Designing a nanobody against a Stygiolobus NTP transferase domain-containing protein

Target, an NTP transferase domain-containing protein from Stygiolobus (possibly one domain of it): MSYSNSSFDVIILAGGESKRFGEDKCDHEFNGITFLQRVSKEFSNPIIIANKLRANLNGRQIIDHVRKGPVRGLEIGIQYVKSEKVFVTGCDFPFVTHNLAEFLCGKTEFDISIVLVNEPQPLLACYSTSFLRQNLSKCKRMMDLLSLSKKTYLVGTRELELNKINLLAVKNVNTWLDLNFSIRNIMASESRLIFSSF

Starting nanobody, numbered sequentially rather than by an antibody scheme: QVQLVESGGGLVQAGGSLRLSCAASGFTFGYIVIYWYRQAPGKEREWVAAIFGSFSTTEYADSVKGRFTISRDNAKNTVYLQMNSLKPEDTAVYYCYVEDGREYWGQGTQVTVSA

Structure prediction before any mutation:
Amino acid sequence: MSYSNSSFDVIILAGGESKRFGEDKCDHEFNGITFLQRVSKEFSNPIIIANKLRANLNGRQIIDHVRKGPVRGLEIGIQYVKSEKVFVTGCDFPFVTHNLAEFLCGKTEFDISIVLVNEPQPLLACYSTSFLRQNLSKCKRMMDLLSLSKKTYLVGTRELELNKINLLAVKNVNTWLDLNFSIRNIMASESRLIFSSF
Amino acid sequence: QVQLVESGGGLVQAGGSLRLSCAASGFTFGYIVIYWYRQAPGKEREWVAAIFGSFSTTEYADSVKGRFTISRDNAKNTVYLQMNSLKPEDTAVYYCYVEDGREYWGQGTQVTVSA
Repeated sequence: MSYSNSSFDVIILAGGESKRFGEDKCDHEFNGITFLQRVSKEFSNPIIIANKLRANLNGRQIIDHVRKGPVRGLEIGIQYVKSEKVFVTGCDFPFVTHNLAEFLCGKTEFDISIVLVNEPQPLLACYSTSFLRQNLSKCKRMMDLLSLSKKTYLVGTRELELNKINLLAVKNVNTWLDLNFSIRNIMASESRLIFSSF
Repeated sequence: QVQLVESGGGLVQAGGSLRLSCAASGFTFGYIVIYWYRQAPGKEREWVAAIFGSFSTTEYADSVKGRFTISRDNAKNTVYLQMNSLKPEDTAVYYCYVEDGREYWGQGTQVTVSA
């Protein structure tokens, strides 16, 4: 028996052109670490699909030399997956947690188990590895995967709360205003935080 | 031991065609992405084309799209680059490349396109 044998692998898509404030969102900082550093350290050995090599990341960095969007990036990453399930995330969700990934990937009979906040979040989802291998070549956008799925598990915020998953884990941070709101929620739930500049 | 061997380079007139091969040994392609790069004299290596594992997805640099075609033969463990409508600007050493824990480069094959 192995307690360290993960039931899923993790892919972090960090090669996109999702820039904020004229910079790569993955390089934005909170409390002295970048969004990508924070996400990478949440998982034991993530596969990171990056546009450049970066220091101080946990996991294996694979450079996306093609740079034709997140579906191609995921197609690169899936080559390194060994588990039957893979959790896929990115820098948009800097507060993502391991227990969210565990919860989603525990839905073993589903092609896709995906967070629903206003709409499905393909970068907060667990996928069957075989489903991805069969279908990624048919996709141009991440959302195309949903139309190809035969069994999709959708999870909303109420179900996450019932399973004791912190809703900051599903907070999309796209602007400076989003970051400030998220920081204030952390401060309200914790006694003190040190705020770092962008 | 992983080894990549390119072949098929040569001298060709502008507008001509060449077909490059990359034979792999020490592993099977499987789900591994295989890339073609090129390096002209005095320039950095640049990406040219990629073929994704068993999915058969292909992608190209804008400078070669529509003229070059990457393909694979799993039985021969070989990747090809069909280069049509060649231009003097395509003159370079062409390398195949894979990454699987380590970077593996072939020795390169010279392509020279005369005006």

All structures and effects of sequence changes described here are computed predictions, not measurements.

What happens if the binder's Phe52 changes to Tyr? This CDR2 ring rests against Arg72, Glu75 and Ile76 on a target helix.

Prediction: The variant is expected to be a stronger binder and becomes the working design. Tyr52 keeps the same partners, and the binder's Trp47 gains contact with target Lys68. A hydroxyl may suit the charged surroundings, though it forms no evident hydrogen bond.

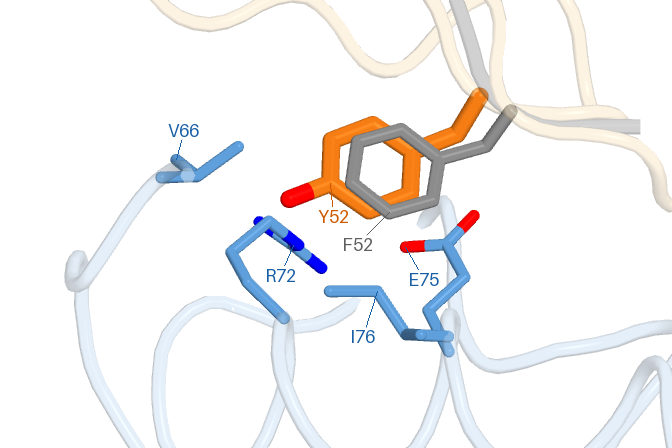
Phe52 to Tyr beside target Val66, Arg72, Glu75 and Ile76, with the old side chain gray, the new one orange and target residues blue. Each close-up shows one of several predicted models, with close polar atoms joined by dashes; the description keeps to bonds found in a majority of the models.

How does Thr57 to Asp affect binding? This CDR2 threonine lies against target Arg72 and Glu75, hydrogen bonding to the glutamate.

Prediction: The change is expected to reduce affinity sharply and is dropped. No reliable binding arrangement emerges. Aspartate probably brings a repelling charge next to Glu75 while removing a hydrogen bond donor.

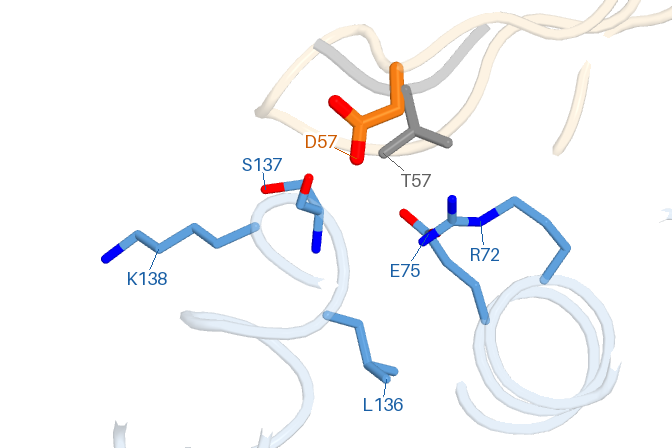
Thr57 to Asp, laid onto the earlier pose, near target Arg72, Glu75 and Ser137.

What follows from Ile32 to Arg in CDR1? The isoleucine only grazes target Gln79.

Prediction: Affinity is expected to stay about the same, so Ile32 remains. Arginine also just brushes Gln79, while the binder's Tyr31 loses contact with target Gln79 and Arg133, and its Tyr35 with target His65. Those contacts may contribute little.

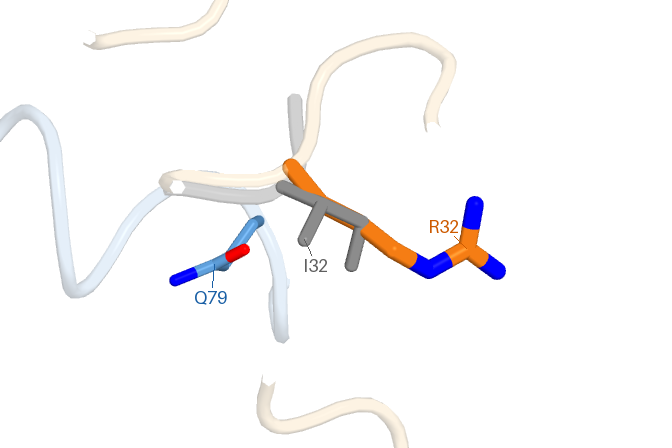
Ile32 to Arg beside target Gln79.

What if Tyr35 changes to Phe while Tyr52 returns to Phe? In CDR1, Tyr35 sits against the target's loop residues His65 and Val66, while Tyr52 covers target Arg72, Glu75 and Ile76.

Prediction: A weaker binder is expected, and both tyrosines stay. Phe35 trades His65 for Ile76, and Phe52 adds Val66. Elsewhere in the binder, Thr57 loses its hydrogen bond to target Glu75, the Gly53 backbone gains one, and Trp47 exchanges target Lys68 for His65. Removing both hydroxyls seems to shift the fit, but the cost cannot be divided between the changes.

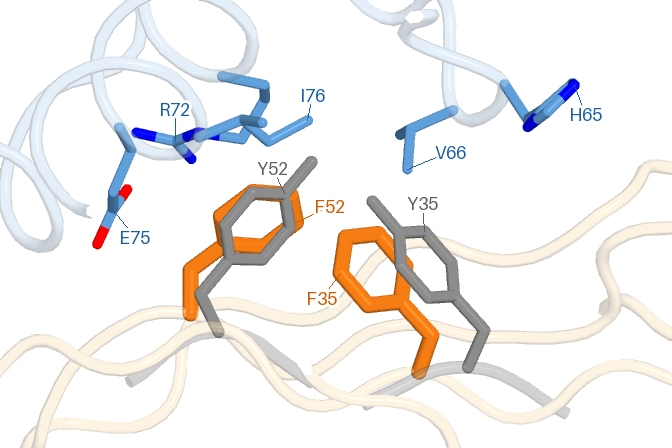
Tyr52 to Phe and Tyr35 to Phe among target His65, Val66, Arg72, Glu75 and Ile76.

What does Glu59 to Gln do? This CDR2 glutamate contacts target Val66, Lys68 and Arg72, forming a salt bridge with the arginine.

Prediction: This variant is expected to be a much weaker binder and is set aside. It has no dependable pose on the target. Since glutamine is nearly the same size and shape, the missing negative charge is the likely cause.

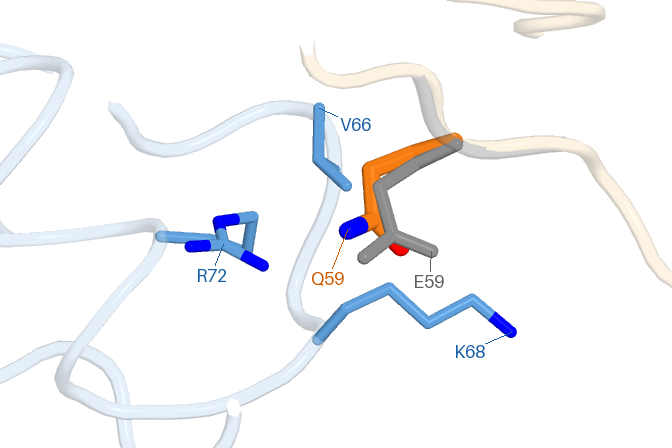
Glu59 to Gln, laid onto the earlier pose, near target Val66, Lys68 and Arg72.

How does Tyr52 to Arg fare? The tyrosine's ring lies across target Arg72, Glu75 and Ile76.

Prediction: A large reduction in affinity is expected, so Tyr52 stays. The binder can no longer be placed with confidence. Arginine could in principle pair with Glu75, but it probably repels Arg72 and covers Ile76 less well than either aromatic ring.

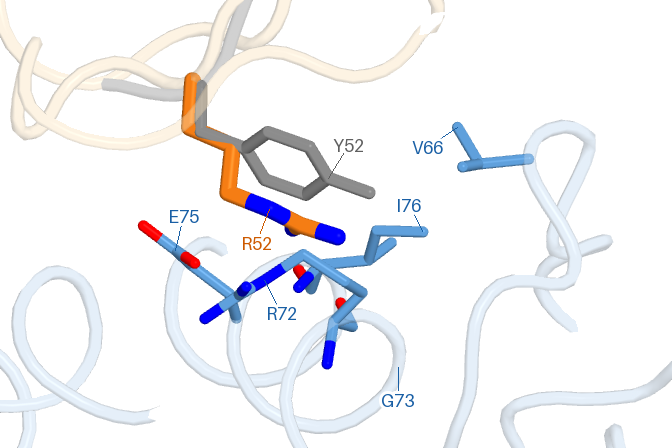
Tyr52 to Arg, laid onto the earlier pose, near target Arg72, Glu75 and Ile76.

What is the effect of Tyr31 to His? This CDR1 tyrosine leans on target Gln79 and Arg133.

Prediction: The variant is expected to bind about as well as the working design and is not adopted. The smaller histidine makes only glancing contact with Gln79, suggesting that the tyrosine's packing adds little.

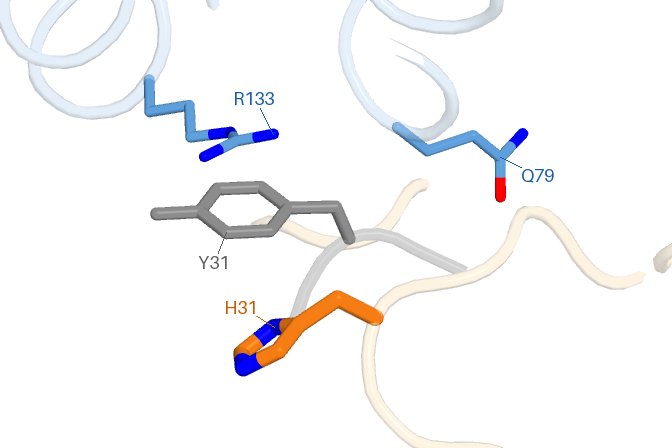
Tyr31 to His near target Gln79 and Arg133.

What happens when Ile32 to Met accompanies Tyr35 to Phe? Ile32 scarcely reaches target Gln79, whereas Tyr35 rests on target His65 and Val66.

Prediction: Together they are expected to reduce affinity greatly, and neither is kept. No trustworthy complex is found. Both variants containing Phe35 have lost ground, which hints that the hydroxyl matters, but neither tests that change alone.

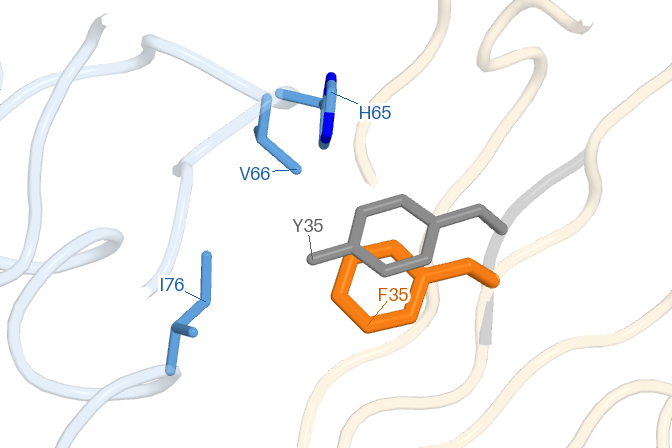
Tyr35 to Phe near target His65, Val66 and Ile76.

What about Ile32 to Tyr with Val33 to Phe? Ile32 skims target Gln79, and its CDR1 neighbor Val33 contacts target Ile76 and hydrogen bonds through its backbone to Gln79.

Prediction: The pair is expected to make a far weaker binder and is discarded. The binding arrangement becomes uncertain. A ring may be too bulky for the space valine fills against the helix, although Tyr32 could also be responsible.

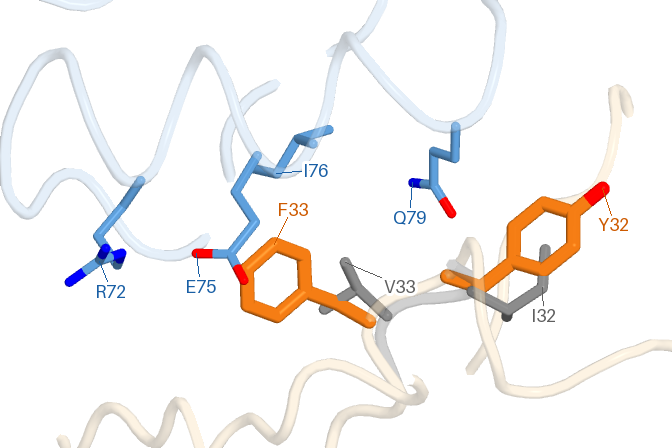
Val33 to Phe and Ile32 to Tyr, laid onto the earlier pose, near target Glu75, Ile76 and Gln79.

What results from Glu99 to Met in CDR3? The glutamate makes a hydrogen bond with target Tyr80 that involves the backbone.

Prediction: The change is expected to reduce affinity steeply, so Glu99 remains. No convincing pose is obtained. The Tyr80 bond alone does not readily explain this, but methionine may be a poor match for nearby polar target residues such as Arg60 and His65.

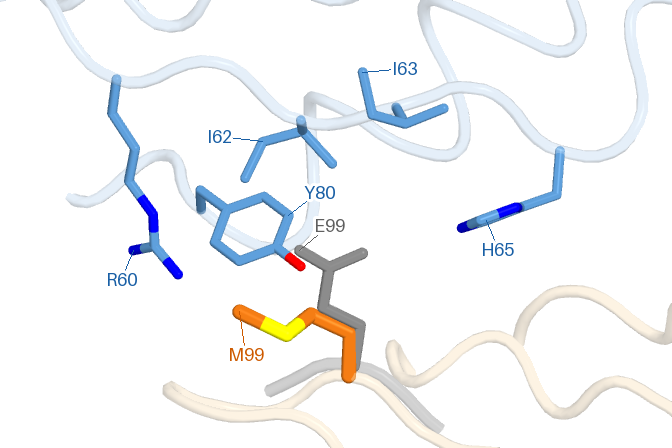
Glu99 to Met, laid onto the earlier pose, near target Arg60, His65 and Tyr80.

How does the binder respond to Tyr35 to Asn? The tyrosine presses against target His65 and Val66.

Prediction: A much weaker binder is expected, and the change is rejected. The variant finds no well-defined position on the target. Asparagine can hydrogen bond but is probably too short to fill the ring's space. Taken with the Phe35 variants, this suggests that both bulk and a polar tip are useful here.

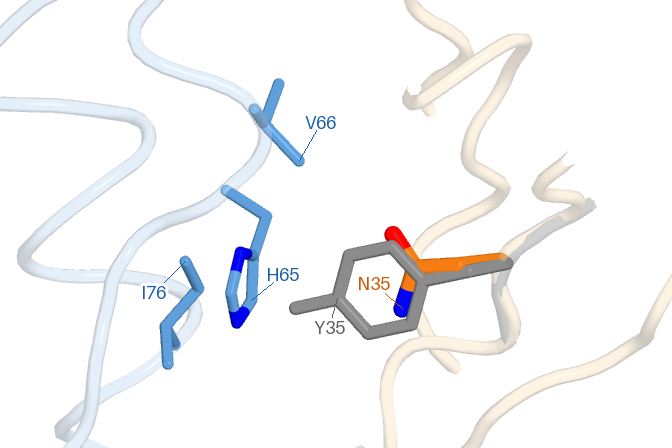
Tyr35 to Asn near target His65, Val66 and Ile76.

What if Tyr31 to Arg is combined with Ile32 to Pro? Tyr31 lies on target Gln79 and Arg133, and Ile32 is only just within reach of Gln79.

Prediction: The combination is expected to enhance affinity, and both changes enter the working design. Arg31 grazes Gln79, and Pro32 grazes target Tyr80. The binder's Phe29 now settles against Tyr80, while its Val33 loses the backbone bond to Gln79. Proline may reshape CDR1 to bring Phe29 into play, but neither change is tested separately.

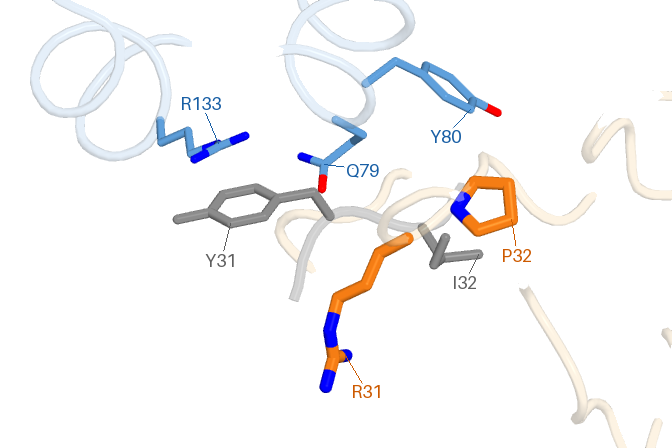
Tyr31 to Arg and Ile32 to Pro near target Gln79, Tyr80 and Arg133.

What does Tyr97 to Leu do? This CDR3 tyrosine both touches and hydrogen bonds to target His65.

Prediction: The variant is expected to be a much stronger binder and becomes the working design. Leucine keeps the contact with His65 but cannot make the bond. The binder's Glu99 now touches and hydrogen bonds to His65, giving up a bond to the backbone of target Ile63, and its Phe29 gains target Lys82. The smaller side chain probably makes room for the glutamate to reach the histidine.

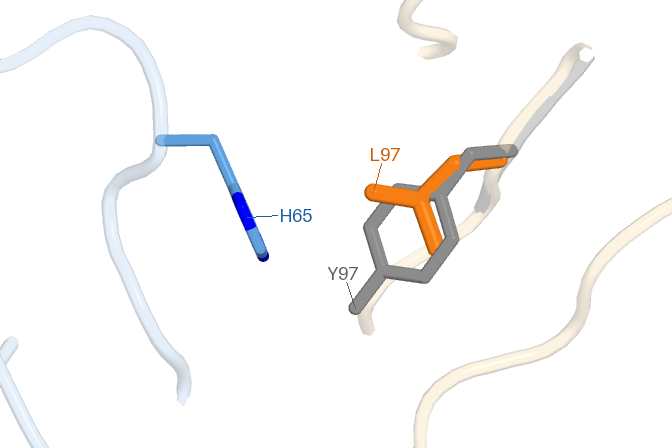
Tyr97 to Leu beside target His65.

What is the effect of Glu103 to Ser? This CDR3 glutamate has only marginal contact with target His65.

Prediction: Serine is expected to reduce affinity, so Glu103 stays. Ser103 has no consistent target partner. The binder's Asp100 loses its salt bridge and backbone hydrogen bond to target Arg60, and its Glu99 leaves target Ile62, although its Tyr35 gains a bond to the backbone of target Ile63. Glu103 may act indirectly, by holding CDR3 in a suitable shape.

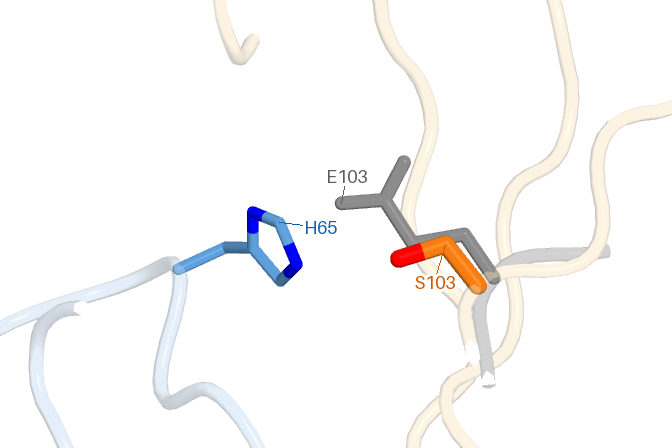
Glu103 to Ser near target His65.

How does Thr57 to Asn fare? The threonine contacts target Arg72 and Glu75 and hydrogen bonds to the latter.

Prediction: This variant is expected to be a weaker binder and is not kept. Asparagine preserves the Glu75 bond and contact but loses Arg72. The binder's Phe29 leaves target Lys82, while its Arg31 gains contact with target Gln79 and its Asp100 a bond to target Tyr80. A neutral donor seems better tolerated than aspartate, but threonine's branched shape probably fits best.

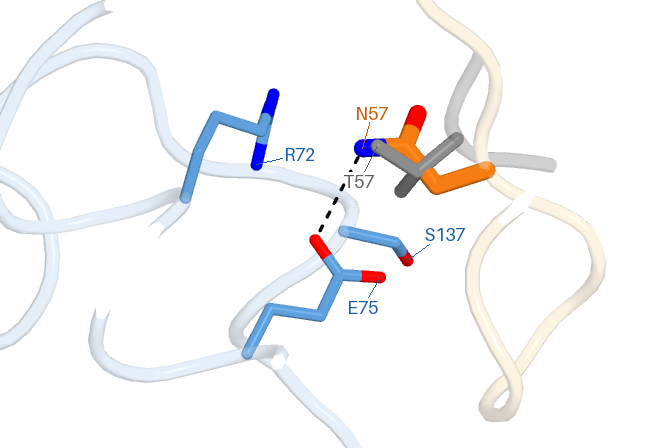
Thr57 to Asn near target Arg72, Glu75 and Ser137.

The best design overall carries Phe52 to Tyr, Tyr31 to Arg, Ile32 to Pro and Tyr97 to Leu. It has a confidently modelled interface and is expected to be a much stronger binder than the starting nanobody.

Final sequence: QVQLVESGGGLVQAGGSLRLSCAASGFTFGRPVIYWYRQAPGKEREWVAAIYGSFSTTEYADSVKGRFTISRDNAKNTVYLQMNSLKPEDTAVYYCLVEDGREYWGQGTQVTVSA

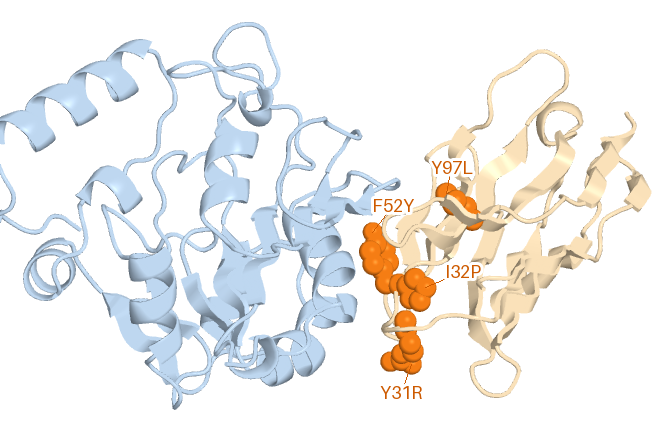
The whole final complex, with the target pale blue, the binder pale orange and the side chains that differ from the start as orange spheres.

Against the target helix bearing Arg72, Glu75 and Ile76, the predictions favor an aromatic ring at binder position 52, preferably tyrosine, and a compact, neutral hydrogen bond donor, threonine, at 57. Binder position 59 calls for a negative charge, which in the final model pairs with both target Lys68 and Arg72. The small Val33 of the binder appears to suit target Ile76.

Around target His65 and Val66, they favor binder Tyr35, supported by framework Tyr37 and Trp47, with leucine at 97 and glutamate at 99. The binder's Asp100 pairs with target Arg60, perhaps helped indirectly by Glu103. Binder positions 31 and 32 tolerate some variety, and the favored pairing of arginine and proline comes with Phe29 resting on target Tyr80.

The predictions argue against a positive charge at binder position 52, a negative one at 57, removing the acids at 59, 99 or 103, and shrinking Tyr35. With less certainty, since these changes came in pairs, they also discourage removing the hydroxyl at 35 or placing large rings at 32 and 33.